Side-chain requirements of a nanobody against a Dyella DUF2281 protein

The site on this target, a DUF2281 domain-containing protein from Dyella, poses a mixed chemical problem. Its helices and loops present leucine, proline and methionine beside arginine, glutamate, histidine and exposed backbone. A binder must cover the nonpolar surface while compensating any polar group that it takes away from water.

Target sequence: MDQDALYTKAVRLREILNDLSPSSEAAQTLLAAIGPLLERAISREVSAPLERHMPGGHMVWVEESLRDFPELEEAYAQFQNEILGGR

Starting nanobody sequence: QVQLAETGGGLVQPGGARTLSCAASESIIRYYTLGWYRQAPGKPRELVAEIDVFGGTYYGDSLKGRFTISRDNAANTVNLQMNNLAPEDTALYYCNAFRYTLDGVEDYWGQGTQVTVSS

All structures and outcomes here are computed predictions, untested by experiment. Numbering runs sequentially along each chain and follows no antibody scheme. Residues belong to the nanobody unless assigned to the target.

In the starting model, CDR2 places Phe54 against target Ala26, Thr29, Leu30, Gly56 and Met59, while Glu50 and Tyr58 meet target His53. From CDR3, Asn96, Phe98, Tyr100 and Asp107 gather around target Arg52, and Leu102 rests on target Pro36 and Glu39. Each candidate is made from, and compared with, the best design so far, called the reference.

(1) Changing Tyr58 to Leu and Tyr100 to Glu is predicted to destabilize the complex greatly. In the reference, Tyr58 lies against target His53, and Tyr100 against target Leu37, Glu51, Arg52 and Pro55. The candidate has no reliable placement, plausibly in part because a carboxylate is costly to bury beside leucine and proline.

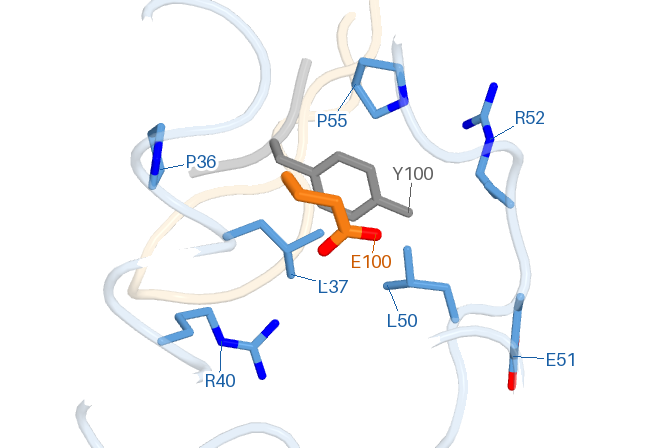
Tyr100 to Glu, with the old side chain in gray, the new one in orange, and target residues including Leu37, Arg52 and Pro55 in blue. Each close-up shows one of several predicted models, with close polar atoms joined by dashes; only those that persist from model to model count as bonds in the text.

(2) With Asp52 to Ser and Asn96 to Trp, the modelled interaction gets much weaker. Asp52 normally hydrogen-bonds to the backbone of target Gly56, and Asn96 to target Arg52. No dependable pose remains. Serine may be too short, or tryptophan too bulky, to preserve this arrangement.

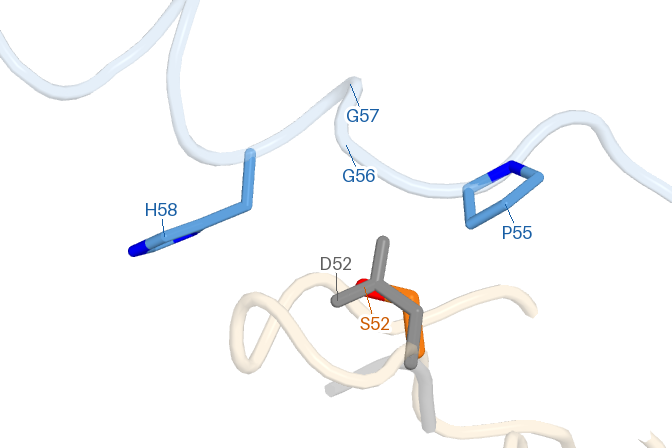
Asp52 to Ser, overlaid on the earlier pose, near target Pro55, Gly56 and Gly57.

(3) The candidate carrying Tyr58 to His and Asp103 to Ser outperforms the starting design in silico and becomes the reference. His58 keeps the packing against target His53, and Ser103, like the aspartate, only grazes target Arg40. The differences lie elsewhere: Tyr100 exchanges packing on target Arg52 for target Leu50 and gains a hydrogen bond to the backbone of target His53, while Thr101 and Gly104 lose their backbone bonds to target Arg40. CDR3 appears to settle differently, though neither change can be credited alone.

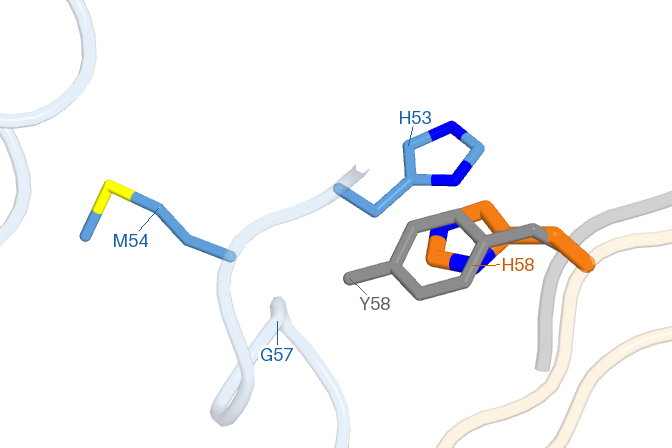
Tyr58 to His, beside target His53, Met54 and Gly57.

(4) The pairing of Phe98 to Leu with Thr101 to Val is computed to be strongly unfavorable. Leu98 still meets target Arg52, and position 101 stays at the margin of target Pro36 and Arg40. Tyr100, however, loses its hydrogen bonds to the target backbone at Arg52 and His53, which may signal a shift of the loop when the flat ring at 98 is removed.

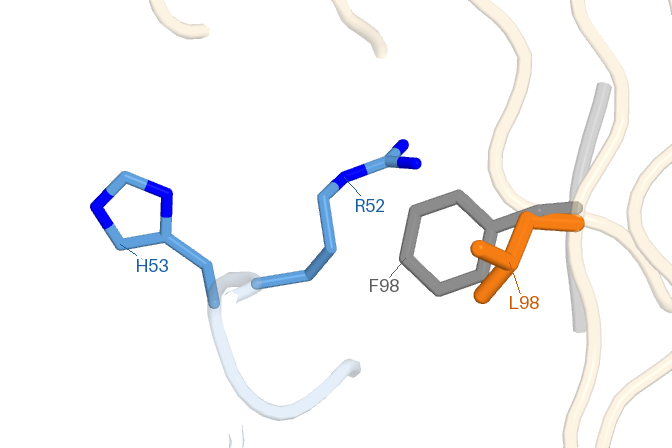
Phe98 to Leu, with target Arg52 and His53.

(5) Changing Phe98 to Lys and Ser103 to Glu makes the modelled interaction far weaker. Phe98 had packed against target Arg52, whereas Ser103 had little contact. The new geometry is uncertain, but a lysine at 98 would bring positive charge toward that arginine, a likely source of repulsion.

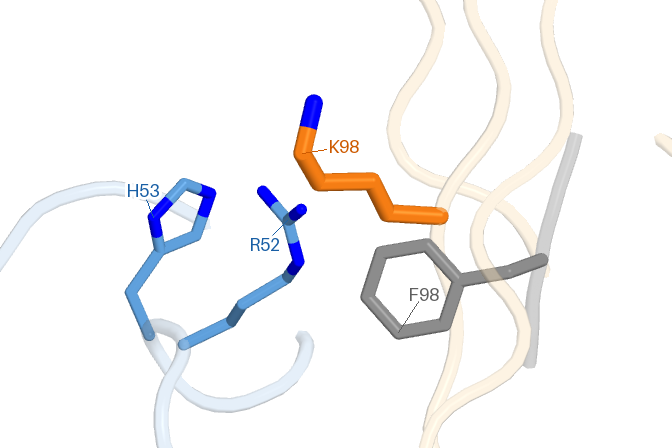
Phe98 to Lys, next to target Arg52 and His53.

(6) A candidate combining Phe54 to Leu, Asn96 to Asp, Tyr100 to Lys and Gly104 to Thr underperforms by a wide margin in silico. It removes one ring from target Thr29, Leu30 and Gly56 and another from target Leu37, Leu50 and Pro55, and it cannot be placed with confidence. Lost aromatic packing is a reasonable explanation, although the four effects cannot be separated.

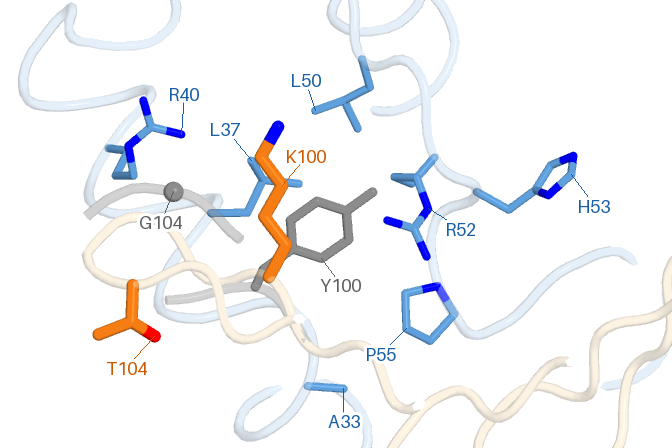
Tyr100 to Lys and Gly104 to Thr, superimposed on the earlier pose, among target Leu37, Arg40, Leu50 and Pro55.

(7) Together, Glu50 to Thr, Asp52 to Ala, Asn96 to Glu and Leu102 to Trp are predicted to destabilize the complex severely. The first three alter the hydrogen-bond partners of target His53, Gly56 and Arg52, respectively, and the fourth enlarges the group on target Pro36 and Glu39. Disturbing so many polar contacts may be why no clear pose emerges.

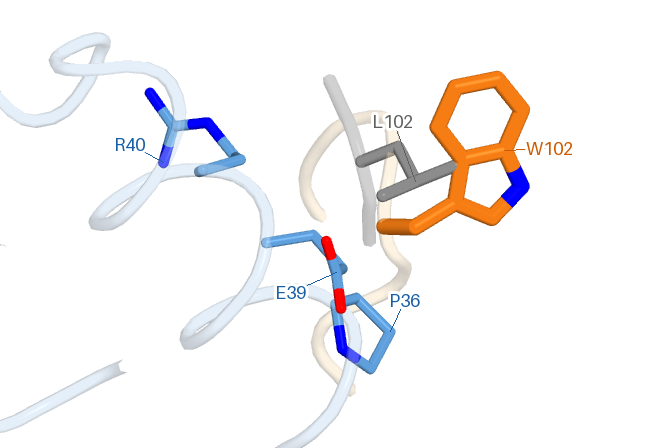
Leu102 to Trp, laid onto the earlier pose, by target Pro36, Glu39 and Arg40.

(8) For Phe98 to Tyr with Gly104 to Pro, the computed result is highly unfavorable. Tyr98 retains target Arg52 and adds a hydrogen bond to the backbone of target His53, yet Glu50, Tyr100 and Leu102 lose packing on target His53, Pro55 and Glu39, respectively. Proline may distort the loop, or the new hydroxyl may displace its neighbors. An added hydrogen bond is evidently no guarantee of improvement.

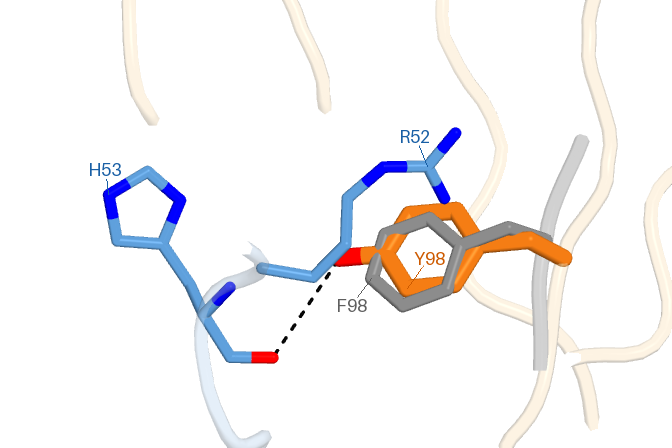
Phe98 to Tyr, alongside target Arg52 and His53.

(9) After Thr33 to Ala, Phe98 to Tyr, Leu102 to His and Gly104 to Leu, the modelled interaction is much weaker. Thr33 and Gly104 only brush the target in the reference, while Phe98 packs on target Arg52 and Leu102 on target Pro36 and Glu39. Histidine may cover the proline less well than leucine, but without a trustworthy pose the cause stays open.

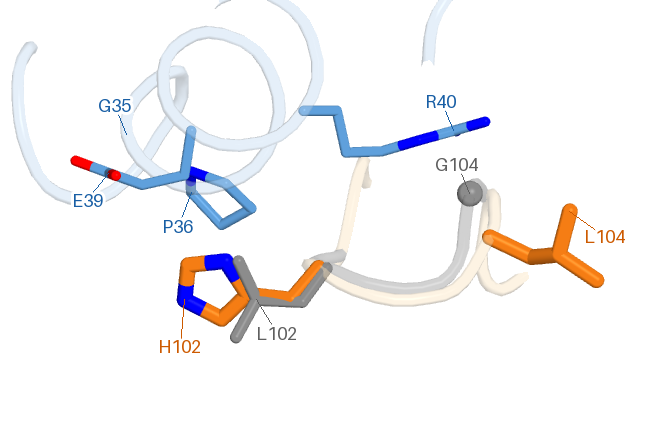
Leu102 to His and Gly104 to Leu, near target Pro36, Glu39 and Arg40.

(10) The set Glu50 to Lys, Phe54 to Ile, Phe98 to Tyr and Gly104 to Val greatly underperforms the reference in silico. It reverses the charge of the group bonded to target His53 and replaces the ring on target Thr29 and Leu30 with a smaller, branched side chain. Either could contribute to the lack of a defined pose, as could the CDR3 changes.

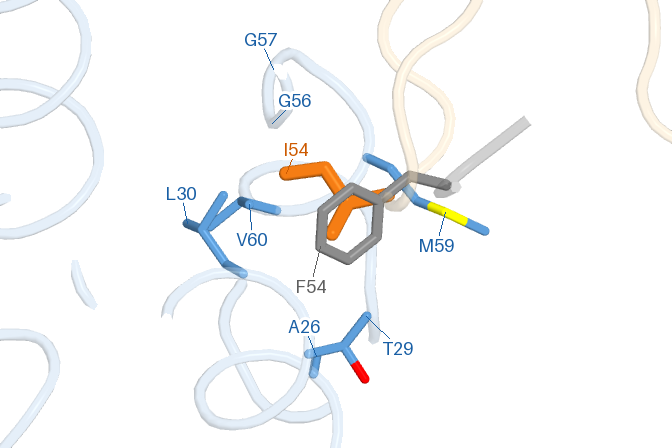
Phe54 to Ile, among target Thr29, Leu30, Gly56 and Met59.

(11) Changing Arg30 to Lys, His58 to Tyr, Leu102 to Asp and Ser103 to Asp is computed to be unfavorable. Position 30 has no lasting target contact, and the reversions at 58 and 103 keep the same partners. Asp102 bonds through its backbone to target Arg40 but gives up leucine's packing on target Pro36 and Glu39. That exchange may be a poor one, though undoing the earlier pair could also explain the decline.

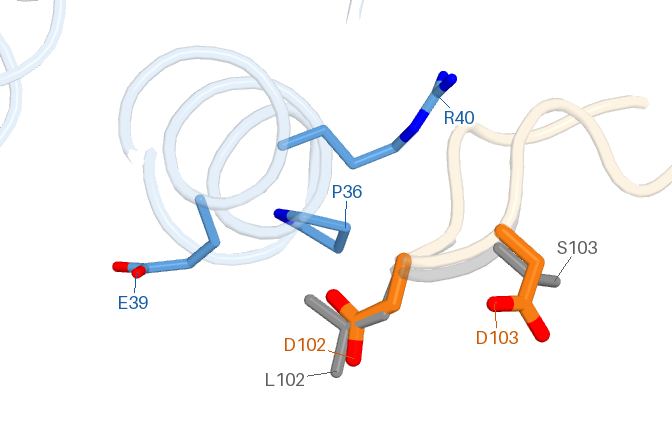
Leu102 to Asp and Ser103 to Asp, with target Pro36, Glu39 and Arg40.

(12) Glu50 to Thr, Gly55 to Asn, Leu102 to Tyr and Gly104 to Leu are jointly predicted to destabilize the complex greatly. No reliable arrangement is found. Threonine probably cannot reach target His53 as Glu50 does, and tyrosine may fit poorly at target Pro36. The glycines have little or no target contact, but may permit backbone angles that other residues resist.

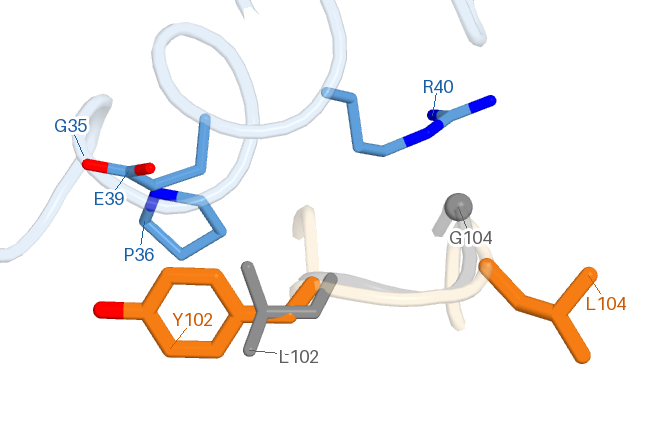
Leu102 to Tyr and Gly104 to Leu, beside target Gly35, Pro36, Glu39 and Arg40.

(13) With Val53 to Ile and Tyr100 to Phe, the modelled interaction gets stronger, and both changes pass into the reference. The longer Ile53 packs against target Thr29, which valine scarcely reached. Phe100 keeps target Leu37, Leu50 and Pro55 and adds packing on target Arg52, without tyrosine's hydrogen bonds to the target backbone. Those bonds thus appear dispensable when the ring stays seated, although either change could supply the gain.

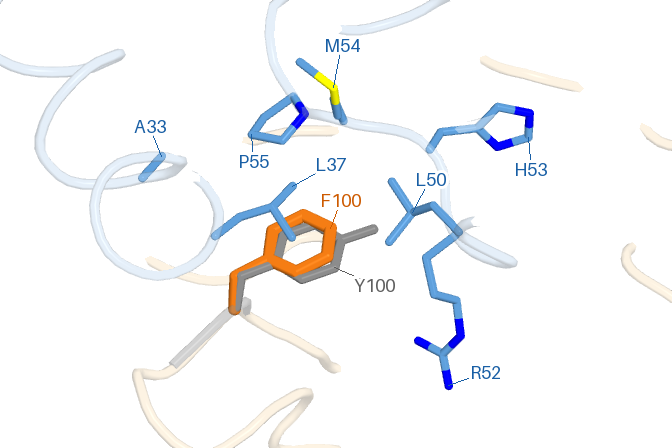
Tyr100 to Phe, among target Leu37, Leu50, Arg52 and Pro55.

(14) The candidate with Phe100 to His and Gly104 to Asn underperforms heavily in silico. Its placement is uncertain. Histidine keeps a ring at 100, but a smaller, more polar one that presumably suits target Leu37, Leu50 and Pro55 less well. Losing the glycine near target Arg40 may add to the cost.

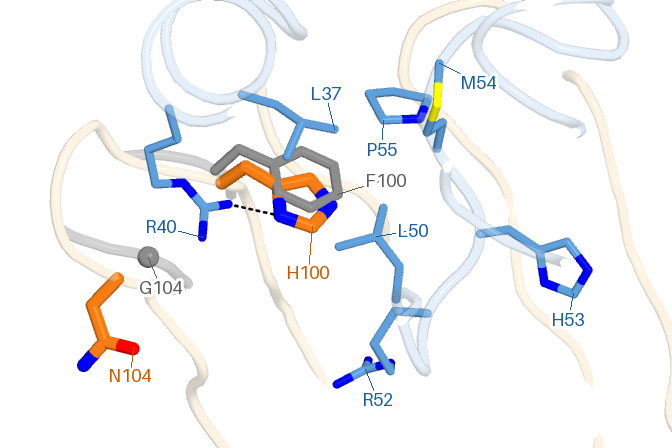
Phe100 to His and Gly104 to Asn, with target Leu37, Arg40, Leu50 and Pro55.

(15) Combining Asp52 to Ile, Gly55 to Ser, Asn96 to Val and Leu102 to Phe is computed to be very unfavorable. Gly55 and Asn96 touch the target only lightly in this reference, whereas Asp52 packs on target Pro55 and bonds to the backbone of target Gly56. The candidate has no convincing pose, perhaps because an isoleucine side chain cannot make that bond or because phenylalanine crowds target Pro36.

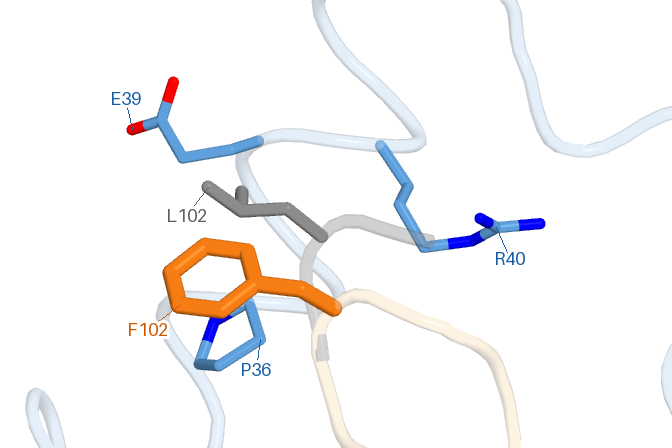
Leu102 to Phe, next to target Pro36, Glu39 and Arg40.

(16) Tyr31 to Phe, Tyr32 to Phe, Thr101 to Val and Val105 to Ile are together predicted to stabilize the complex, and this candidate becomes the reference. Before and after, positions 31 and 32 make no persistent target contact, 101 skims target Pro36 and Arg40, and 105 skims target Arg52. All four changes increase hydrophobicity with little alteration of shape, but the contacts do not explain the gain. The tolerance of Val101 here suggests that Leu98 is the larger liability in candidate 4.

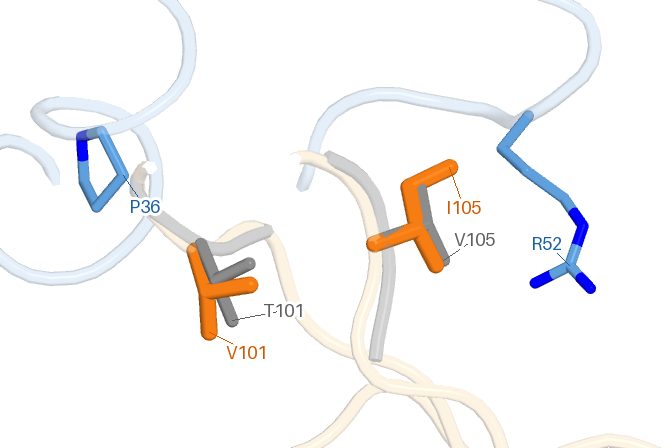
Thr101 to Val and Val105 to Ile, near target Pro36 and Arg52.

(17) On changing Phe54 to Tyr and Gly104 to Tyr, the modelled interaction becomes far weaker. Phe54 had been nested among target Thr29, Leu30, Pro55, Gly56 and Met59, where an added hydroxyl may lack room or a partner. A large ring at 104 could equally disrupt CDR3, and there is no secure pose to distinguish these explanations.

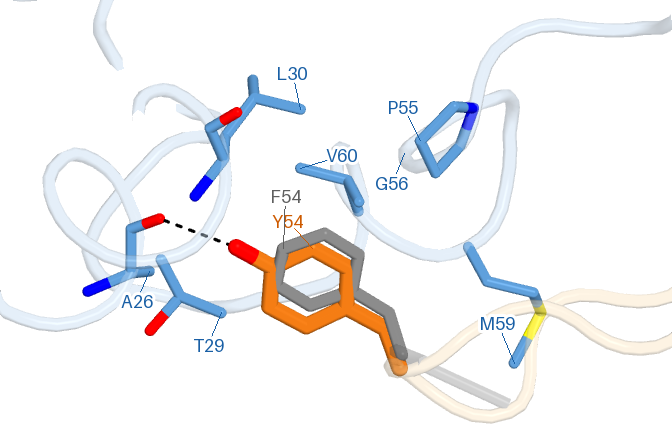
Phe54 to Tyr, among target Thr29, Leu30, Pro55 and Met59.

The best design overall is candidate 16, which far outperforms the starting nanobody in silico and has a confidently predicted interface. It carries Tyr31 to Phe, Tyr32 to Phe, Val53 to Ile, Tyr58 to His, Tyr100 to Phe, Thr101 to Val, Asp103 to Ser and Val105 to Ile.

Final sequence: QVQLAETGGGLVQPGGARTLSCAASESIIRFFTLGWYRQAPGKPRELVAEIDIFGGTHYGDSLKGRFTISRDNAANTVNLQMNNLAPEDTALYYCNAFRFVLSGIEDYWGQGTQVTVSS

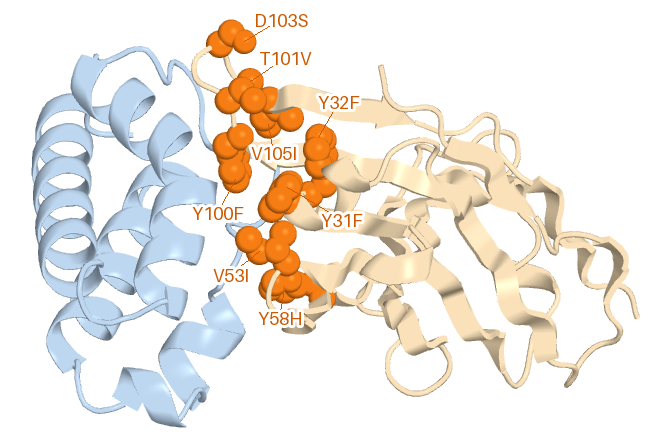
The whole final complex, with the target in pale blue, the nanobody in pale orange, and side chains that differ from the start as orange spheres.

For this target, the predictions favor nonpolar side chains on three patches: Phe54 on target Thr29, Leu30, Pro55, Gly56 and Met59; Phe100 on target Leu37, Leu50 and Pro55; and Leu102 on target Pro36 and Glu39. They also favor specific partners for the target's polar groups. Glu50 hydrogen-bonds to target His53, with the nanobody's His58 packed alongside, and Asp52 bonds to the backbone of target Gly56. Target Arg52 is met by the ring of Phe98 and a salt bridge from Asp107.

The favored changes are modest ones that preserve this core, often removing a hydroxyl or adding a methylene group. The predictions argue against charge at 98, 100 or 102, larger rings at 102, and replacement of Glu50, Asp52, Phe54, Asn96 or Phe98. Every candidate that replaces Gly104 also fares much worse despite that residue's slight contact, which suggests a role in loop shape. Because the changes always come in combination, these preferences are better supported as a pattern than as rules for any single position.